Q: What is the target, and where is its site?

A: It is a GemA/Gp16 family phage protein from Edwardsiella tarda, possibly a single domain. The site is a helical surface mixing charged and nonpolar residues, with an adjoining loop. All structures and binding effects here are computed, not measured.

Q: The binder is an antibody Fv, numbered sequentially along each chain.

The target sequence is MRSNAIKLIHVARRTLGLDDETYRAMLATVIPGKSSCRDMSLQELKKVINALEDKGFIVKAAKRPRRMTS

The starting antibody is VH: QVQLVQSGAEVKKPGASVKVSCKVSGYSITKIITHWVRQAPGKGLEWMGGFNGGNGDVIYAQKFQGRVTMTEDTSTDTAYMELSSLRSEDTAVYYCATSKPRLFNPGAMRPWGRGTLVTVSS VL: QSALTQPPSASGSPGQSVTISCTGTSSEIGEDSTVSWYQQHPGKAPKLMIYEDDSRASGVPDRFSGSKSGNTASLTVSGLQAEDEADYYCSSSNDDTRIVVFGTGTKVTVL

In silico complex, binder last:
Amino acid sequence: MRSNAIKLIHVARRTLGLDDETYRAMLATVIPGKSSCRDMSLQELKKVINALEDKGFIVKAAKRPRRMTS
Amino acid sequence: QVQLVQSGAEVKKPGASVKVSCKVSGYSITKIITHWVRQAPGKGLEWMGGFNGGNGDVIYAQKFQGRVTMTEDTSTDTAYMELSSLRSEDTAVYYCATSKPRLFNPGAMRPWGRGTLVTVSS
Amino acid sequence: QSALTQPPSASGSPGQSVTISCTGTSSEIGEDSTVSWYQQHPGKAPKLMIYEDDSRASGVPDRFSGSKSGNTASLTVSGLQAEDEADYYCSSSNDDTRIVVFGTGTKVTVL
Repeated sequence: MRSNAIKLIHVARRTLGLDDETYRAMLATVIPGKSSCRDMSLQELKKVINALEDKGFIVKAAKRPRRMTS
Repeated sequence: QVQLVQSGAEVKKPGASVKVSCKVSGYSITKIITHWVRQAPGKGLEWMGGFNGGNGDVIYAQKFQGRVTMTEDTSTDTAYMELSSLRSEDTAVYYCATSKPRLFNPGAMRPWGRGTLVTVSS
Repeated sequence: QSALTQPPSASGSPGQSVTISCTGTSSEIGEDSTVSWYQQHPGKAPKLMIYEDDSRASGVPDRFSGSKSGNTASLTVSGLQAEDEADYYCSSSNDDTRIVVFGTGTKVTVL
């Protein structure tokens, strides 16, 4: 869901230590014309997460919407 | 620059097995997902499965479950795909291709190997 | 195993546009999946053109664009050039199962 994607982005921002200026610039580069997650679709939020992973964010302890048993 | 170098063409008889290799250079195989995709002559692309080099997870396409084995040797950065109980319809070019181990979009594949022709004939 | 449905062929004259559709079930193309597009010239390996539904891979001209709506993805090639003559495949990957499915392929001819 969209809200889970936004929570993950906030975790990634904190983990990577991105200040607001750097974070907003990254958002606008990834999604031209947008500098806030509030304005983004789920598809756009997934692109932002992929970009944060490219900057070194590792999805280990963070949950995403998936089915996991093993 | 990441490059994928595949083993040479093979000719096999029905009932045999084939093991195709894919050497990854310029990057550690432990940081990518290695996919295997085949293409029969004049036909489309068919995904066979993928191996996550970072955690060892493997997923096979249902069509190949039970006949395909994908392994990796991290000391040589080499991926392997073995297909058993070969039939004539397994004649194809077998590609390896890589993707990043991402939360989303796990199957966007770049780069690709040049392919390995496997011919199965009686 | 099913394949994503694509038209078998499409054509246009130099400078025109061609749009290729790619249709699947809701589990193949939808909210929990991601579509990529590949170009394949004869005798060559596929080349990634579009990923994440509508992002161009590095080095791909902006005349290639992708979109996804409902259970259908589309690739549009505008300003057709002779080198665009090739086979084009969509693929989907499911974010949960990690299963990848390719489309049936579309031969694009530049007239």

What do heavy-chain K100I in CDR-H3 and light-chain E31I in CDR-L1 do together?

A: They give a poorer predicted binder, so the parent sequence stays. Heavy-chain Lys100 forms a salt bridge with target Asp54, which isoleucine cannot make, while light-chain Glu31 hydrogen-bonds through backbone to target Lys46. The variant has no reliable placement, so the cause is uncertain.

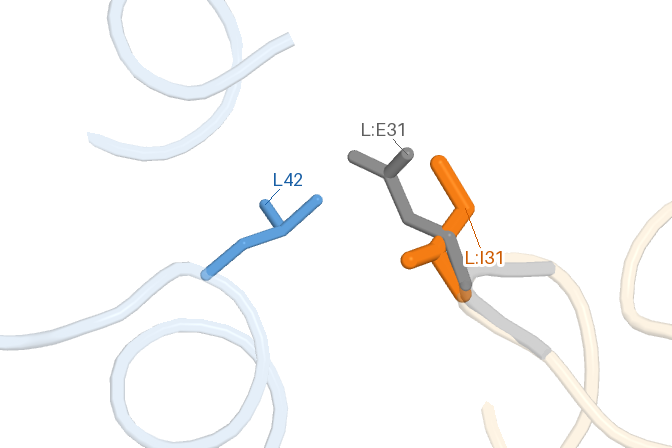
Light-chain E31I is shown near target Leu42, with the old side chain gray, the new one orange and the target blue. In every panel, a dashed line is a polar contact in that particular model; the description keeps to bonds found in a majority of the models.

Q: What about heavy-chain F104Y, in CDR-H3?

A: It scores about level with the parent sequence and is not kept. Either ring rests against target Lys46 and Ile49. As the pose shifts, light-chain Asp53 gains a hydrogen bond to target Gln43, but light-chain Asp96 loses its salt bridge to target Arg64, perhaps an even trade.

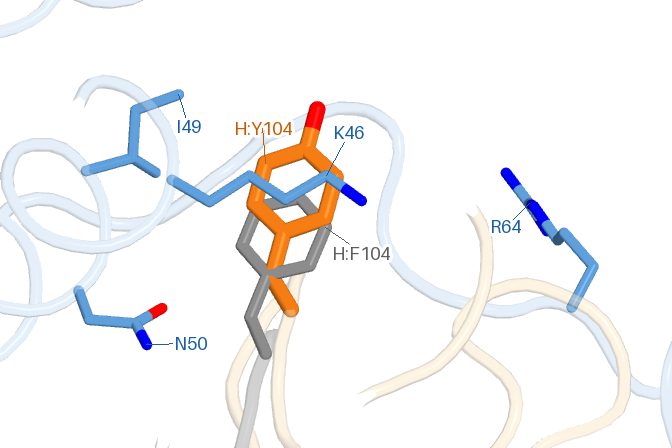
Heavy-chain F104Y is shown with target Lys46, Ile49, Asn50 and Arg64.

Q: And heavy-chain R102K, L103K and F104Y, all in that loop?

A: Predicted binding is essentially unchanged, and the parent sequence stands. Lys102 preserves arginine's salt bridge to target Asp54 but drops its hydrogen bond to Asn50. Lys103 lies against target Leu8 and Val59 instead of Val59 and Arg64, while Tyr104 keeps the ring's contacts.

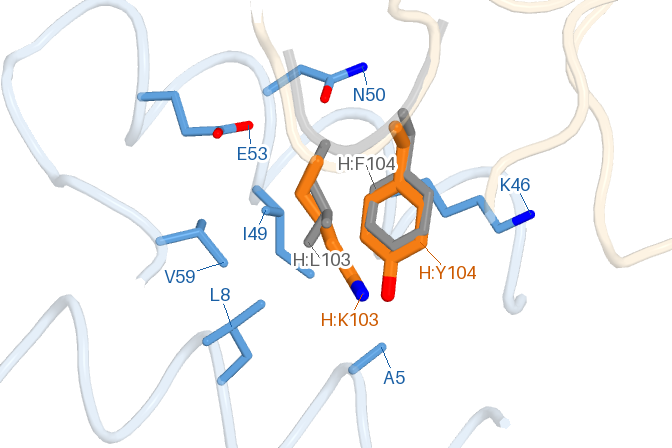
Heavy-chain L103K and F104Y are shown with target Leu8, Lys46, Ile49 and Val59.

Q: How do heavy-chain K31E in CDR-H1 and light-chain R98W in CDR-L3 fare?

A: They are expected to reduce affinity and are dropped. Heavy-chain Lys31 has no stable contact, and light-chain Arg98 sits near target Arg64 and Arg66. Removing that repulsion sounds helpful, but no dependable pose emerges, and the contacts do not explain the loss.

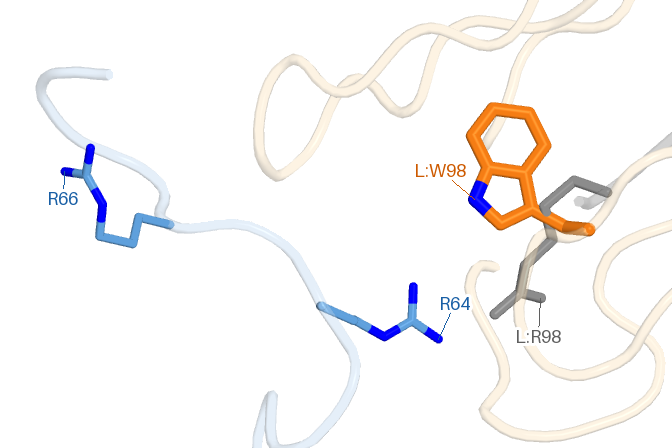
Light-chain R98W is shown with target Arg64 and Arg66.

Q: What of heavy-chain R102K, F104Y and P106S in CDR-H3?

A: This is a predicted gain and becomes the parent sequence. Lys102 keeps arginine's bonds to target Asn50 and Asp54 and also leans on Glu53. Tyr104 adds a backbone hydrogen bond to Asn50, which Ser106 grazes. Replacing proline may let the loop settle differently, but no mutation can take sole credit.

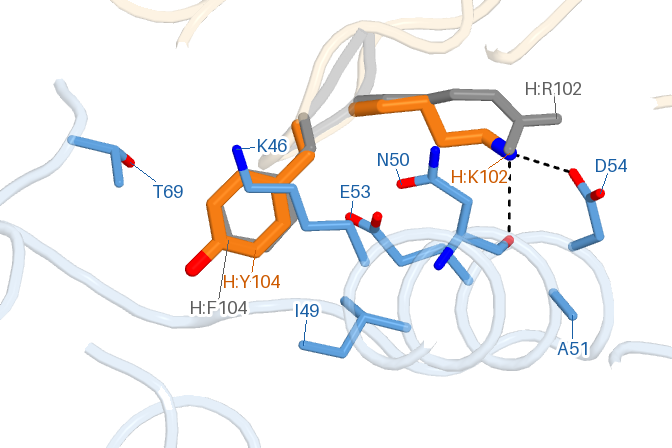
Heavy-chain R102K and F104Y are shown with target Lys46, Ile49, Asn50, Glu53 and Asp54.

Q: How about heavy-chain K102D and Y104N with light-chain framework Y51E?

A: The predicted loss is large, and all three are discarded. No trustworthy pose remains. Aspartate would plausibly repel target Glu53 and Asp54, and asparagine lacks the ring that covers Lys46 and Ile49. Light-chain Tyr51 only brushes target Lys47 in the parent sequence.

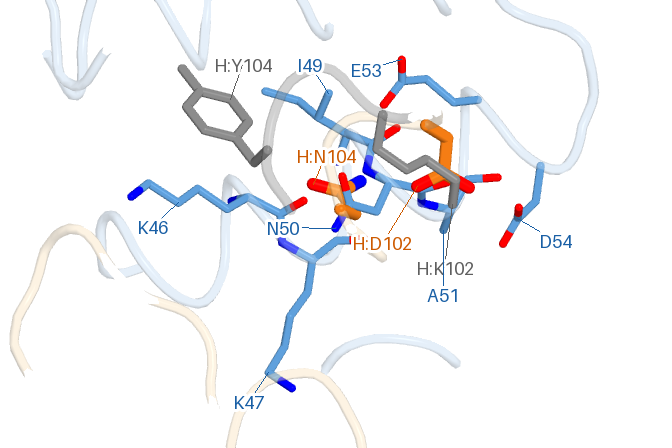
Heavy-chain Y104N and K102D are overlaid on the earlier pose, with target Lys46, Ile49, Glu53 and Asp54.

Q: What does heavy-chain L103K do alone?

A: It scores below the parent sequence, which stays. Lysine keeps leucine's backbone hydrogen bond to target Glu53 and its contact with Val59, but leaves Arg64. Heavy-chain Tyr104 also loses its bond to target Asn50, suggesting a disturbed loop.

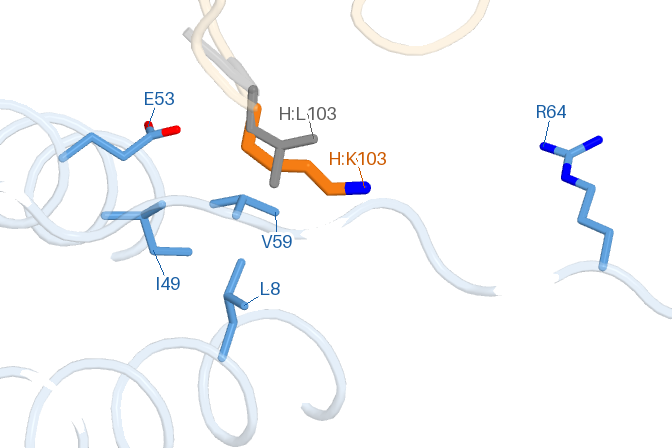
Heavy-chain L103K is shown with target Glu53, Val59 and Arg64.

Q: And heavy-chain L103Q?

A: This is a much poorer predicted binder and is set aside. Glutamine reaches target Leu8 and Val59, where a polar amide may fit badly. The backbone hydrogen bonds linking heavy-chain Lys102 and Tyr104 to target Asn50 vanish, although Lys102 finds another bond to that residue.

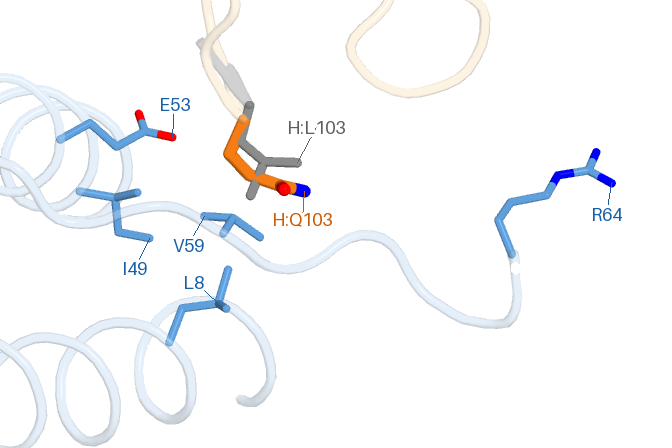
Heavy-chain L103Q is shown with target Leu8, Glu53, Val59 and Arg64.

Q: What happens with heavy-chain Y104R?

A: By the model, it is far less likely to bind, so tyrosine stays. The complex cannot be placed reliably. Arginine probably suits this spot poorly because it replaces a ring lying over target Ile49 and brings positive charge toward Lys46.

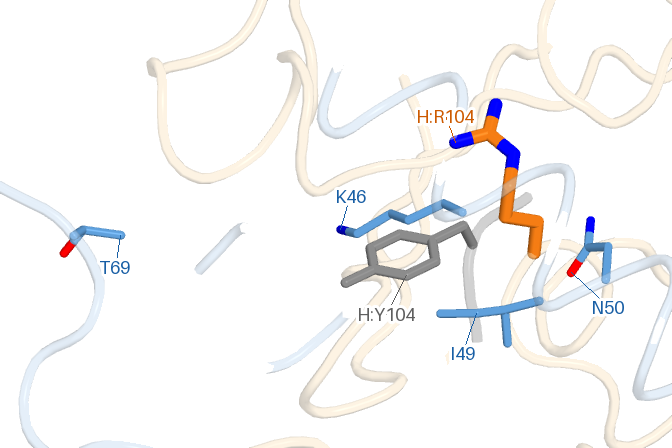
Heavy-chain Y104R is shown with target Lys46, Ile49 and Asn50.

Q: What about the reversion, heavy-chain Y104F?

A: It is a predicted loss and is not adopted. Phenylalanine still meets target Lys46 and Ile49, but the pose shifts and the backbone bond to Asn50 goes. Since the two rings are about equal in the starting antibody, tyrosine's advantage seems to depend on the surrounding loop.

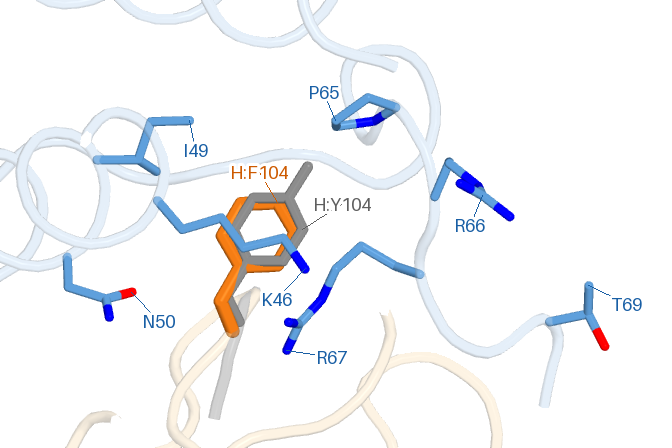
Heavy-chain Y104F is shown with target Lys46, Ile49 and Asn50.

Q: How do heavy-chain L103I and Y104I fare with light-chain D95K in CDR-L3?

A: They score far below the parent sequence and are dropped. No credible pose is found. Light-chain Asp95 pairs with target Lys46, so lysine likely turns attraction into repulsion. The heavy-chain loop also loses its ring, and these effects cannot be separated.

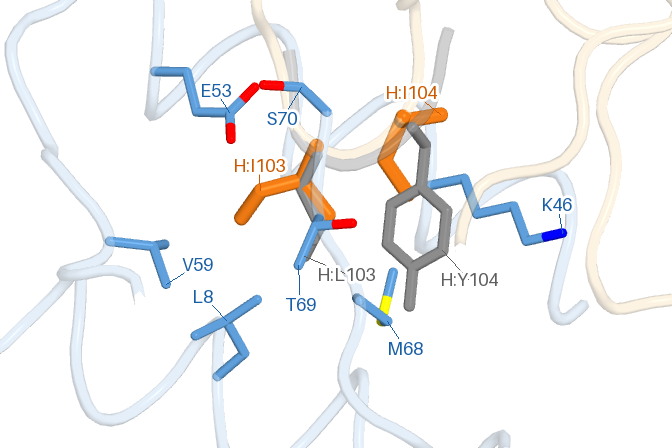
Heavy-chain L103I and Y104I are shown with target Leu8, Lys46, Glu53 and Val59.

Q: And heavy-chain K102N with light-chain D95A and, in CDR-L2, E52D?

A: Affinity is expected to fall, so the parent sequence remains. Heavy-chain Asn102 offers target Asp54 a hydrogen bond in place of a salt bridge, and light-chain Ala95 cannot pair with target Lys46. The shorter light-chain Asp52 still bonds to target Lys47 and Asn50 but no longer nestles against them. Any of these may contribute.

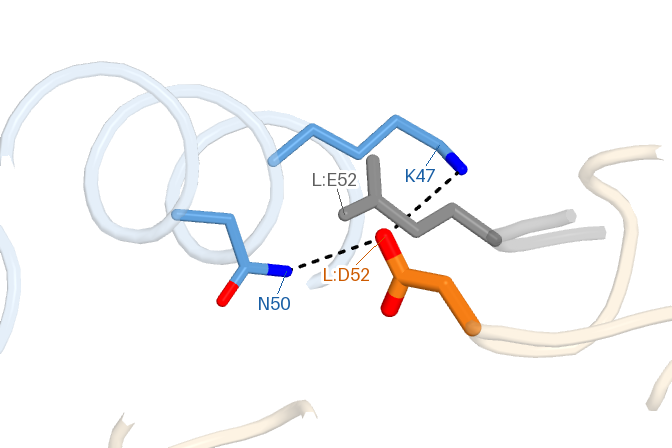
Light-chain E52D is shown with target Lys47 and Asn50.

Q: What does light-chain E52I do?

A: It yields a better predicted binder and is carried forward. Isoleucine gives up glutamate's salt bridge to target Lys47 and hydrogen bond to Asn50, but sits against both and makes a backbone bond to Gln43. In the shifted pose, heavy-chain Lys102 and Asn105 form new hydrogen bonds to target Asn50, while some others are lost. Close packing may matter more here than charge.

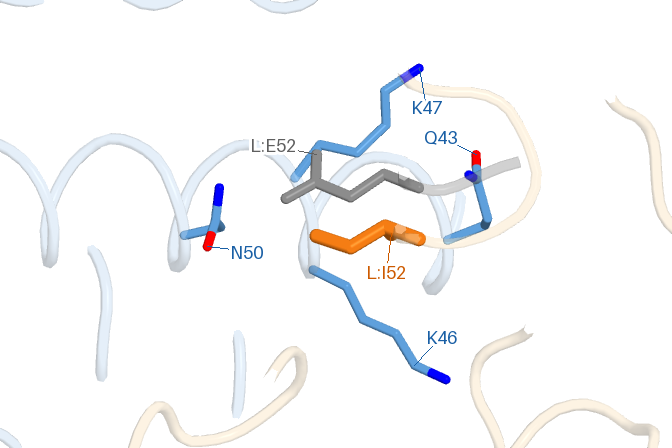
Light-chain E52I is shown with target Gln43, Lys46, Lys47 and Asn50.

Q: What about heavy-chain V58T in CDR-H2 with L103R?

A: The pair is expected to enhance affinity and joins the parent sequence. Position 58 has no lasting contact either way. Arg103 lies against target Leu8 and Val59, where leucine now meets Ile49 and Val59, and keeps the backbone bond to Glu53. Arginine is the likelier contributor, but it is not isolated, and glutamine's similar contacts show that these alone do not explain the gain.

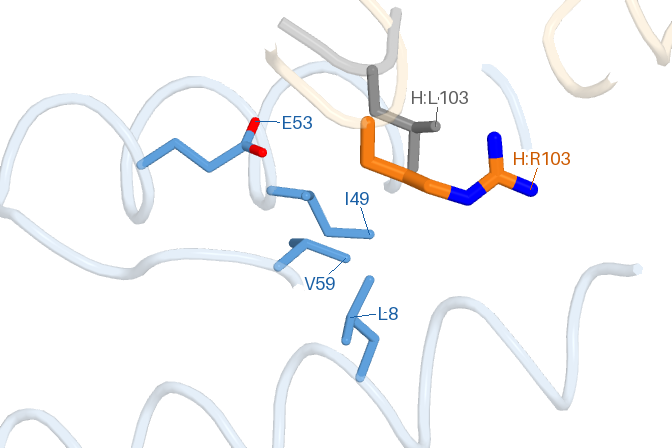
Heavy-chain L103R is shown with target Leu8, Ile49, Glu53 and Val59.

Q: And heavy-chain R103V with light-chain Y51T?

A: The variant is less likely to bind, by the model, and is not retained. Valine keeps arginine's contacts with target Leu8, Val59 and Glu53, though it may cover less surface. Light-chain Thr51 loses tyrosine's faint touch on target Asn50. Either could matter.

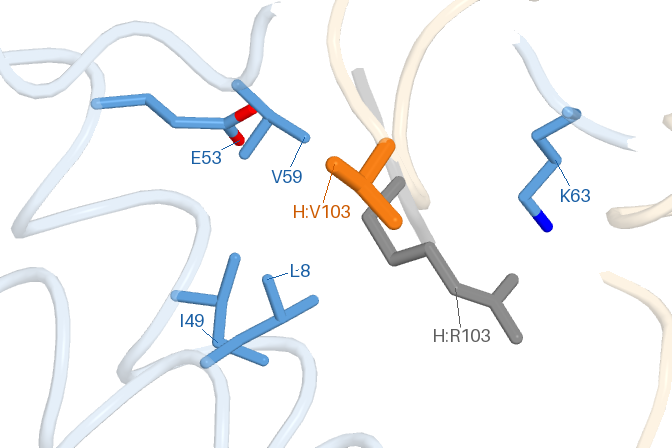
Heavy-chain R103V is shown with target Leu8, Glu53 and Val59.

Q: What of heavy-chain G56T in CDR-H2 and R103F, with light-chain I52T?

A: They bring a large predicted loss and are discarded. Heavy-chain position 56 stays clear of the target, and Phe103 keeps arginine's partners. Light-chain Thr52 trades isoleucine's packing and Gln43 bond for a hydrogen bond to target Asn50, which loses its bonds to heavy-chain Lys102 and Asn105. That rearrangement may be responsible.

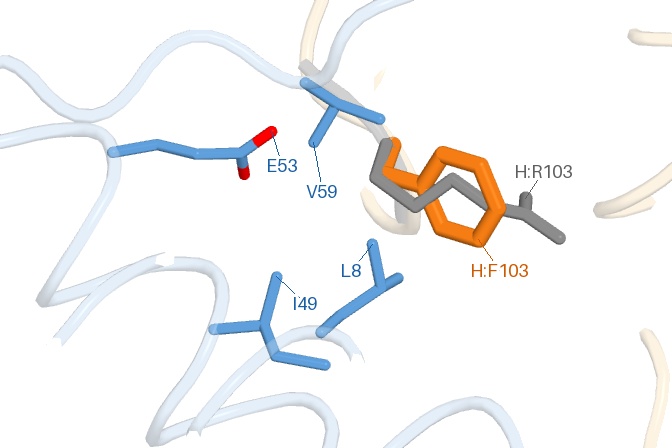
Heavy-chain R103F is shown with target Leu8, Glu53 and Val59.

Q: Which design is best overall?

A: It carries heavy-chain V58T, R102K, L103R, F104Y and P106S with light-chain E52I. It is a far better predicted binder than the start, with a confidently modelled interface.

Its sequence is VH: QVQLVQSGAEVKKPGASVKVSCKVSGYSITKIITHWVRQAPGKGLEWMGGFNGGNGDTIYAQKFQGRVTMTEDTSTDTAYMELSSLRSEDTAVYYCATSKPKRYNSGAMRPWGRGTLVTVSS VL: QSALTQPPSASGSPGQSVTISCTGTSSEIGEDSTVSWYQQHPGKAPKLMIYIDDSRASGVPDRFSGSKSGNTASLTVSGLQAEDEADYYCSSSNDDTRIVVFGTGTKVTVL

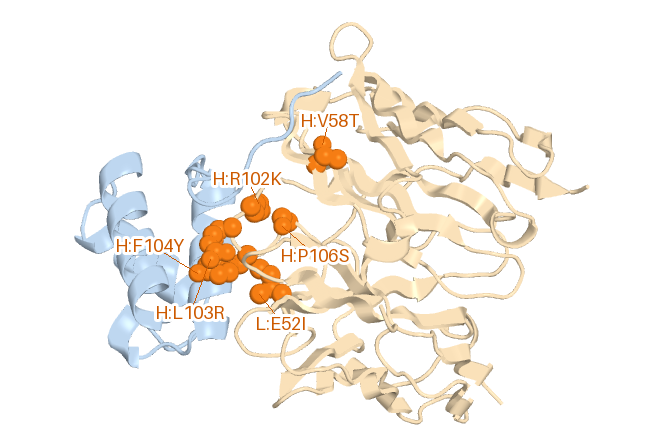
The whole final complex is shown with the target pale blue, the antibody pale orange and the changed side chains as orange spheres.

Q: What does this target want from a binder?

A: The predictions favor a heavy-chain loop with a positive residue at 102 facing target Asp54, an aromatic ring at 104 over Lys46 and Ile49, and hydrogen bonds to Asn50 from Lys102 and Asn105. At 103, beside target Val59, they favor leucine or, alongside V58T, arginine.

On the light-chain side, they favor isoleucine at 52 against target Lys47 and Asn50, with Asp54 and Asp95 pairing with target Lys47 and Lys46 respectively.

They disfavor glutamine or lysine at heavy-chain 103 and arginine at 104. Combinations that remove the charge at heavy-chain 102 or light-chain 95, or put a small polar residue at light-chain 52, also fare poorly, though no single mutation there can be blamed.